Student: The target is a carboxymuconolactone decarboxylase family protein from Actinomycetes.

Target sequence: MTERRMNLSEVTPEVYGAMRELERSIQRELERVGVEPEVYELVKIRTSQLNGCAFCLDMHLADSRRLGIAQQRLDLLPAWREVAVYSERERAALELAEAITLVGESHVDDEVWRRVRGVLSEAEAAALTWAAAGINTWNRLAITSRAQPPERPE

Starting minibinder: SDEERLRGILRFLAGEFEEALEEDAPISELSQVVYDFYNAVQNWLEDTGSTNPENIAIREDLAAAYEASETAEEIAAAIRESLRKHL

A model of the two together, with the target as the first chain:
Amino acid sequence: MTERRMNLSEVTPEVYGAMRELERSIQRELERVGVEPEVYELVKIRTSQLNGCAFCLDMHLADSRRLGIAQQRLDLLPAWREVAVYSERERAALELAEAITLVGESHVDDEVWRRVRGVLSEAEAAALTWAAAGINTWNRLAITSRAQPPERPE
Amino acid sequence: SDEERLRGILRFLAGEFEEALEEDAPISELSQVVYDFYNAVQNWLEDTGSTNPENIAIREDLAAAYEASETAEEIAAAIRESLRKHL
């Protein structure tokens, strides 16, 4: 049903490569400051849900399952505020990522920032700011190019 | 030729995959390379209209190998074998 558009890695290989290098730097920074890989995966999933990026969502869910993130925590992400299955650190990361994703709504206002900084260090918040911006960029690239996830055998 | 372009795509992405392994990349980076592989082959199939079973098998083998793998080591082994089979 969905028609192919373009493959950015083929059409713009140098720019795409630079984006991959940026992603590597973001991952190294998250590791350096102590943000857990599970937190990054939850941020990527939630951001991908908000932007409606099926390609990224499929990938991050597969990675999350391989990391052993409990299925309930993956399933309930759209309602994370309503349930007690996320740590204080996870909740702070999710709030920051949502605010960055929905930047036009609140401009990541001072109330959001205060709550985030009440839980996360400046270094952690900085790394997660890059992470949220990065996944938003990936979402836009995938959606624009109409990238498709692999079909899974039943 | 269309076939030479496909082989070029596969060789380029194989290089990216080996680079990621040399850097001890996390499983999420390996996943991204695999998804890029899948999309490049899919786009080639759509561009060319190829119905050649060998070309279709490249896409199917990548998807199956990735889905069956649980760890970074398993992904690496399965993808290397898939590439060896088709290159």

How does the binder sit?

Tutor: Every structure and effect here is computed, and none is a binding measurement. The binder's helix 2 lies across the site, with Tyr35 against target Phe55 and Met59. Helix 1 forms salt bridges with target Glu10, Arg20 and Arg24, while helix 3 reaches target Arg66 and Arg152. Each variant is built on the best design so far, the template, and compared with it.

Student: Binder Ala40, on helix 2, only grazes target Asn7. What does p.Ala40Gln do?

Tutor: It is expected to hurt. The binder can no longer be placed reliably, so there are no contacts to explain why.

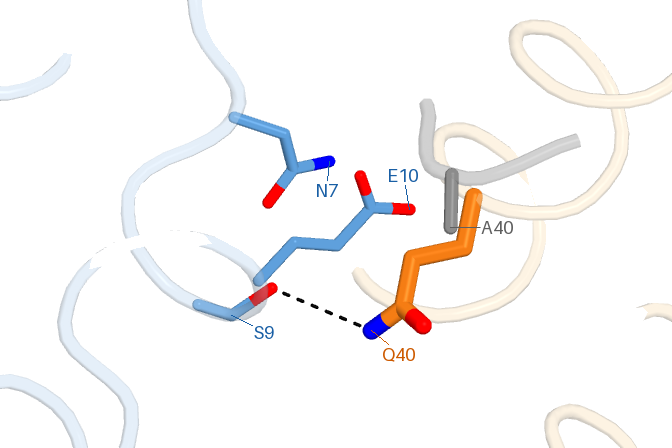
Binder p.Ala40Gln near target Asn7, Ser9 and Glu10, with the old side chain gray, the new one orange and target residues blue. Each close-up shows one of several predicted models, with close polar atoms joined by dashes; the discussion ignores those that don't recur across predictions.

Student: And p.Tyr35Val? The tyrosine rests against target Phe55, Met59, Pro149 and Pro150, and hydrogen-bonds to Asp58 and Arg152.

Tutor: This is also expected to hurt, and the placement is again uncertain. Valine probably cannot replace the ring's broad surface or its hydroxyl.

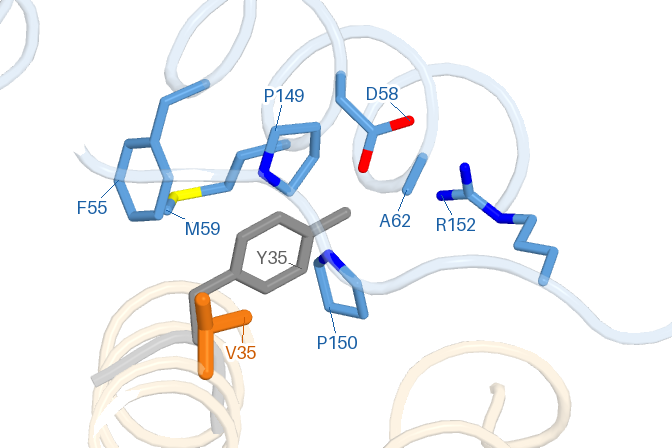
Binder p.Tyr35Val among target Phe55, Asp58, Met59 and Pro150.

Student: Glu29, on helix 2, pairs with target Arg20 and Arg24. What if p.Glu29Tyr accompanies p.Ala40Gln?

Tutor: The pair is expected to hurt. Tyr29 lies against target Glu23 and Arg24 without the salt bridges, and Gln40 hydrogen-bonds to target Asn7 and Ser9. Gln40 is unfavorable alone, so the tyrosine's share is unclear.

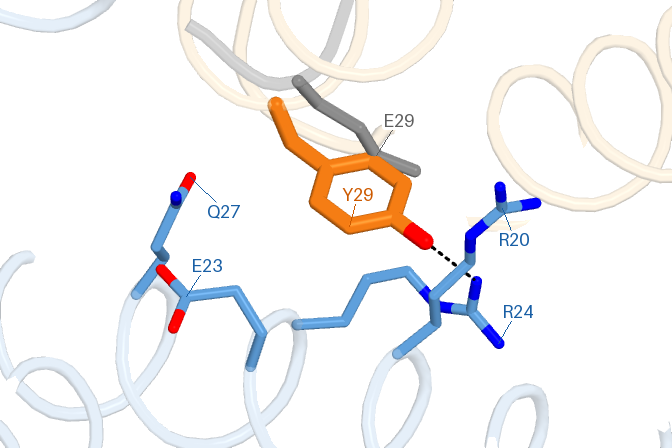
Binder p.Glu29Tyr beside target Arg20, Glu23 and Arg24.

Student: Leu13, on helix 1, has no lasting target contact, while Asp36, on helix 2, hydrogen-bonds to target Tyr16. How about p.Leu13Met with p.Asp36Glu?

Tutor: Together they are expected to help greatly, and both enter the template. Met13 reaches target Tyr16, while Glu36 keeps the hydrogen bond and adds a salt bridge to target Arg20. Binder Phe12 also settles against target Ser9 and Tyr16. Better enclosure of that tyrosine may explain the gain, though this variant cannot separate the mutations.

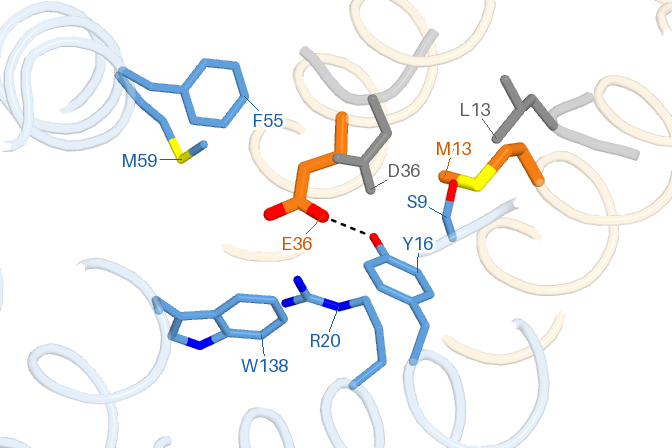
Binder p.Leu13Met and p.Asp36Glu around target Tyr16 and Arg20.

Student: Asn39, on helix 2, now hydrogen-bonds to target Arg4 and touches Phe55. What follows from p.Asn39Phe?

Tutor: It is expected to hurt badly. The ring meets target Phe55, Ala147 and Gln148, but the hydrogen bond disappears. The added packing apparently cannot replace a small polar side chain.

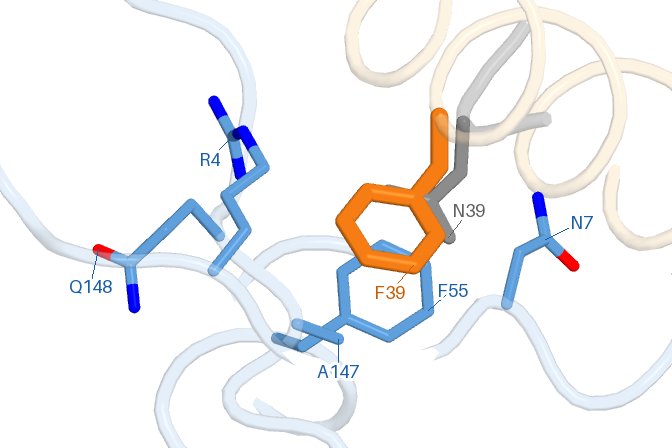
Binder p.Asn39Phe near target Arg4, Phe55 and Ala147.

Student: Gln32, on the same helix, leans on target Met59. What about p.Gln32Asp?

Tutor: That mutation is expected to help, and the template takes it up. Asp32 still touches target Met59 but sits near the like-charged target Asp63, which loses hydrogen bonds from binder Ser31 and Tyr66. These contacts do not explain the gain.

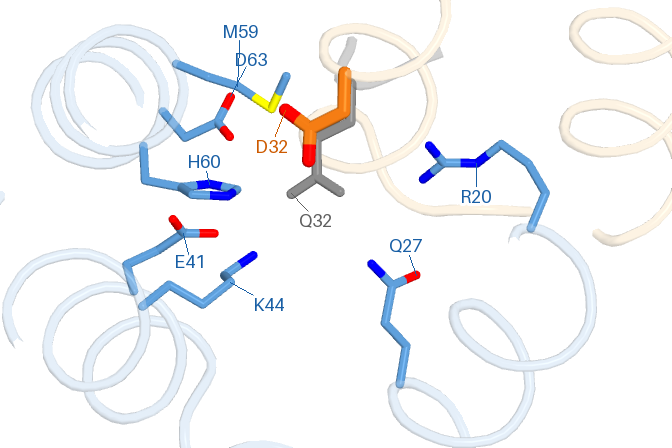
Binder p.Gln32Asp with target Lys44, Met59 and Asp63.

Student: Tyr66, on helix 3, touches target Ala62 and makes a backbone hydrogen bond to target Arg66. Binder Arg84, on helix 4, has no regular partner. What of p.Tyr66Leu plus p.Arg84Glu?

Tutor: Little change is expected, so the template stays. Leu66 only brushes target Arg66 and Pro150, and Glu84 remains unengaged. This tyrosine's ring seems dispensable.

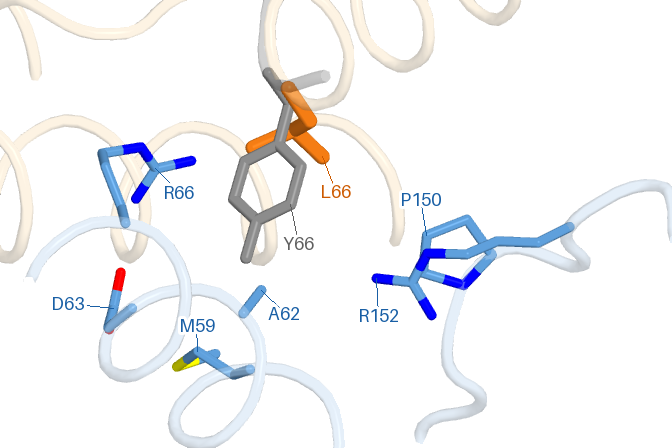
Binder p.Tyr66Leu near target Ala62, Arg66 and Pro150.

Student: Suppose p.Ser28Tyr comes with p.Asp32Met. The serine, on helix 2, hardly reaches target Glu41 and Asp63, and the aspartate touches target Met59.

Tutor: Expect that to hurt considerably. Tyr28 meets target Gln27, and Met32 meets target Met59 and Trp138, but binder Phe12 loses target Pro13 and Tyr16. The added bulk may shift helix 1, though neither mutation can be singled out.

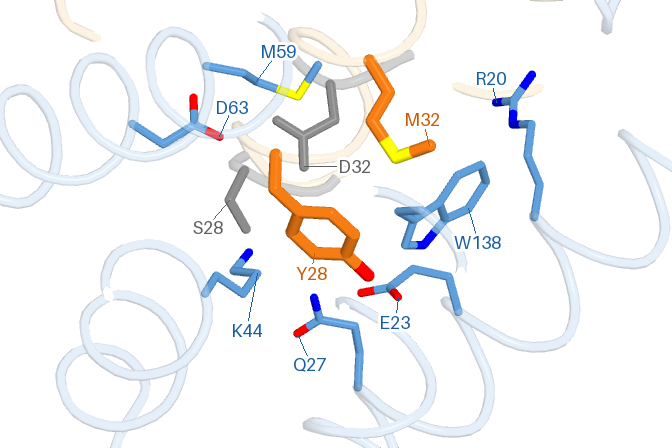
Binder p.Ser28Tyr and p.Asp32Met with target Gln27, Met59 and Trp138.

Student: Glu19, on helix 1, pairs with target Arg24 but lies near target Glu21. Does p.Glu19Lys matter?

Tutor: It is expected to be about neutral and is not kept. Lys19 scarcely contacts either residue, so losing an attraction may offset relieving a repulsion.

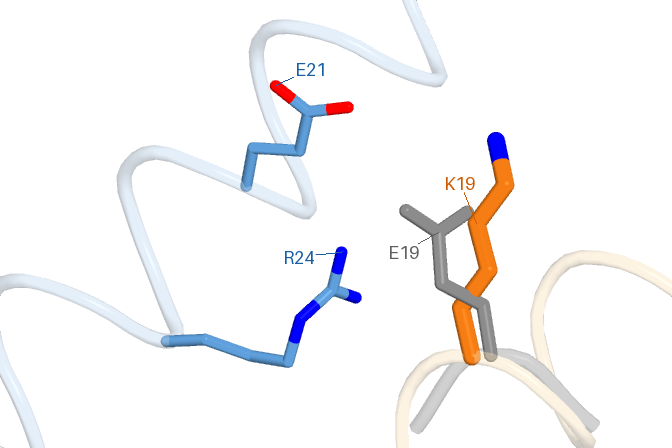
Binder p.Glu19Lys beside target Glu21 and Arg24.

Student: Glu36 sits against target Tyr16 and Phe55 and pairs with Arg20. How does p.Glu36Val fare?

Tutor: Valine is expected to hurt a great deal. Of those contacts it keeps only Phe55, and binder Met13 also leaves target Tyr16. A carboxylate probably suits the neighboring hydroxyl and positive charge much better.

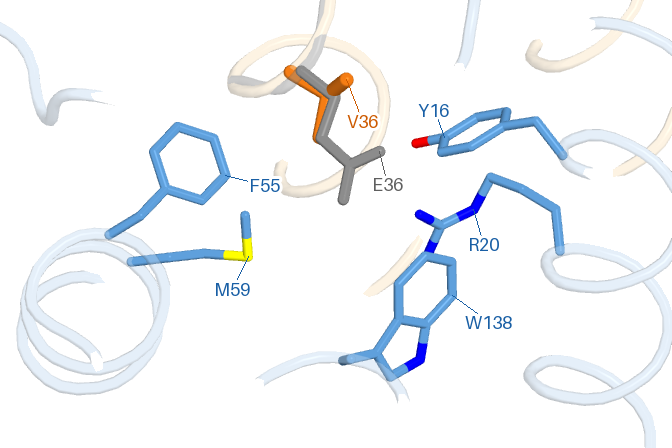
Binder p.Glu36Val among target Tyr16, Arg20 and Phe55.

Student: And p.Phe12Arg, where the ring covers target Ser9, Pro13 and Tyr16?

Tutor: This one is expected to hurt severely. Arg12 hydrogen-bonds to the backbone of target Ser9 and lies against target Glu10, while binder Ile9 and Met13 lose their packing. A charged side chain likely fits the proline and tyrosine patch poorly.

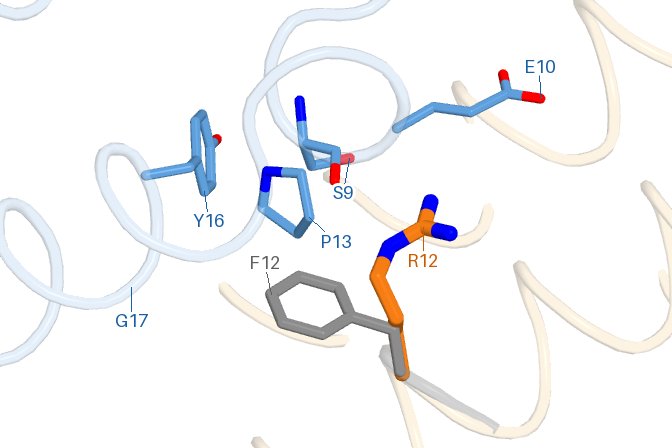
Binder p.Phe12Arg near target Ser9, Glu10, Pro13 and Tyr16.

Student: Glu29 now pairs with target Arg20, touches Arg24, hydrogen-bonds to Gln27 and sits near the target's Glu23. What does p.Glu29Val do?

Tutor: No real difference is expected, and the template stands. Val29 simply rests on target Gln27. Shedding the repulsion may balance the lost polar bonds.

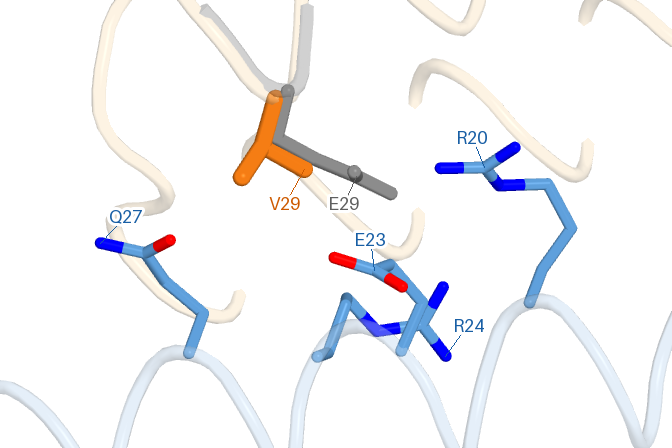
Binder p.Glu29Val with target Arg20, Glu23 and Gln27.

Student: Back at the ring over target Ser9, Pro13 and Tyr16, what about p.Phe12Val?

Tutor: It is expected neither to help nor to hurt, so Phe12 stays. Val12 retains target Pro13, and binder Glu16 moves against target Tyr16 and Arg20. Unlike arginine, a smaller nonpolar residue seems sufficient.

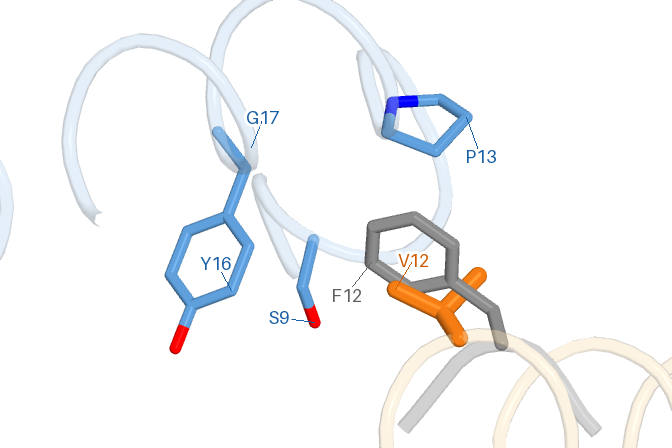
Binder p.Phe12Val beside target Pro13 and Tyr16.

Student: What if p.Asn39Phe joins p.Arg84Glu? The asparagine contacts target Arg4 and Phe55, and the arginine nothing consistently.

Tutor: The combination is expected to hurt. Phe39 touches target Phe55 and Ala147 but again lacks the bond to Arg4, and Glu84 finds no partner. Given its earlier showing alone, Phe39 is the likelier cause.

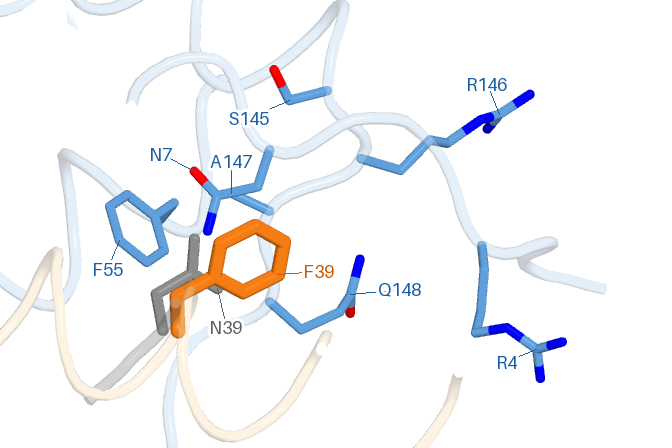
Binder p.Asn39Phe among target Arg4, Phe55 and Ala147.

Student: With p.Glu36Asp, the acid beside target Tyr16, Phe55 and Arg20 returns to its starting length. What happens?

Tutor: The expected effect is negligible, and Glu36 remains. Asp36 hydrogen-bonds to target Tyr16 and still pairs with Arg20, so charge seems to matter more than length. That points to Met13 in the earlier joint gain, although the template has since acquired Asp32.

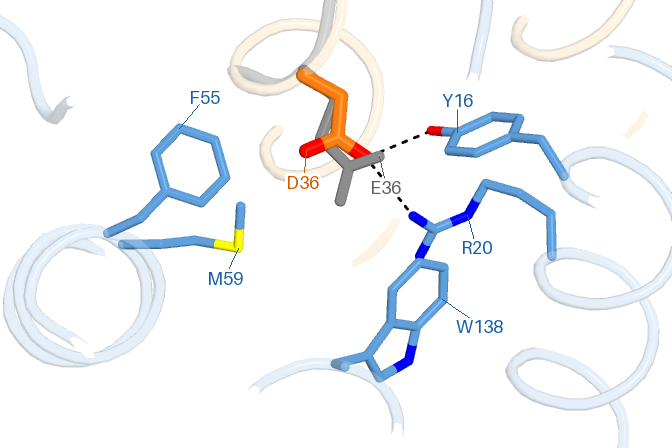
Binder p.Glu36Asp near target Tyr16 and Arg20.

Student: Met13 touches target Tyr16, and Ile27, on helix 2, touches target Arg66. How do p.Met13Phe and p.Ile27Leu compare?

Tutor: They are expected to leave things about level, and neither is kept. Phe13 covers target Ser9 and Tyr16, while Leu27 nearly loses target Arg66. Both may be tolerated, or their effects may cancel.

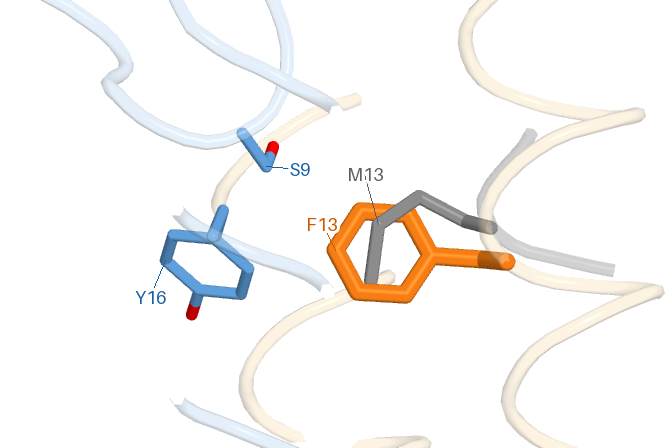
Binder p.Met13Phe beside target Ser9 and Tyr16.

Student: And p.Glu19Lys with p.Glu29Asp, where the glutamates pair with target Arg24 and Arg20 respectively?

Tutor: Much the same performance is expected, leaving the template unchanged. Lys19 makes little contact, while Asp29 preserves the bonds to target Arg20 and Gln27. Binder Glu16 picks up target Arg24, perhaps compensating.

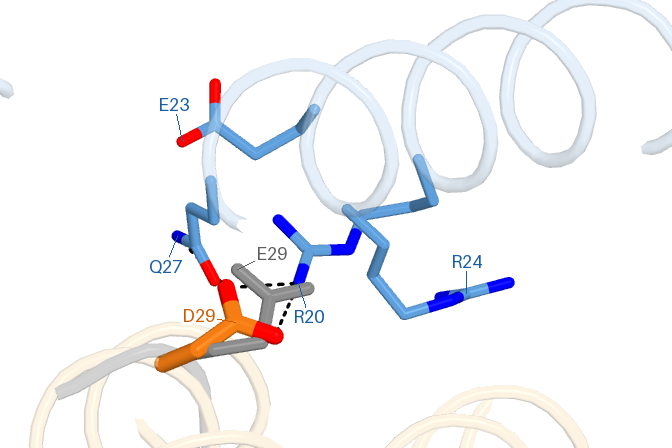
Binder p.Glu29Asp with target Arg20, Glu23 and Gln27.

Student: Which design is best overall?

Tutor: The one carrying p.Leu13Met, p.Gln32Asp and p.Asp36Glu. Together they are expected to help greatly over the start, and the interface is predicted with confidence.

Final sequence: SDEERLRGILRFMAGEFEEALEEDAPISELSDVVYEFYNAVQNWLEDTGSTNPENIAIREDLAAAYEASETAEEIAAAIRESLRKHL

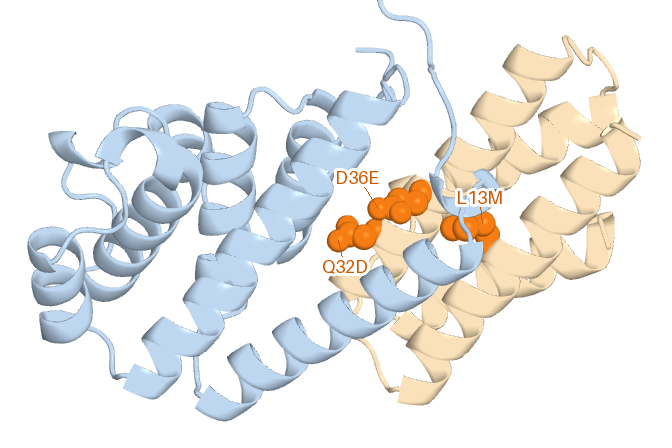
The final complex, with the target pale blue, the binder pale orange and side chains that differ from the start as orange spheres.

Student: So what does this target want from a binder?

Tutor: On helix 2, the predictions favor Tyr35 against target Phe55 and Met59, an acid at position 36 beside target Tyr16 and Arg20, and a small polar Asn39 facing target Arg4. They prefer aspartate to glutamine at binder position 32, for unclear reasons. On helix 1, they favor nonpolar side chains over target Pro13 and Tyr16: phenylalanine or valine at 12, and methionine or perhaps phenylalanine at 13.

Binder positions 19, 29 and 66 appear more forgiving. The predictions argue against giving the binder arginine at 12, valine at 35 or 36, phenylalanine at 39, glutamine at 40, or the bulky pairing of Tyr28 and Met32.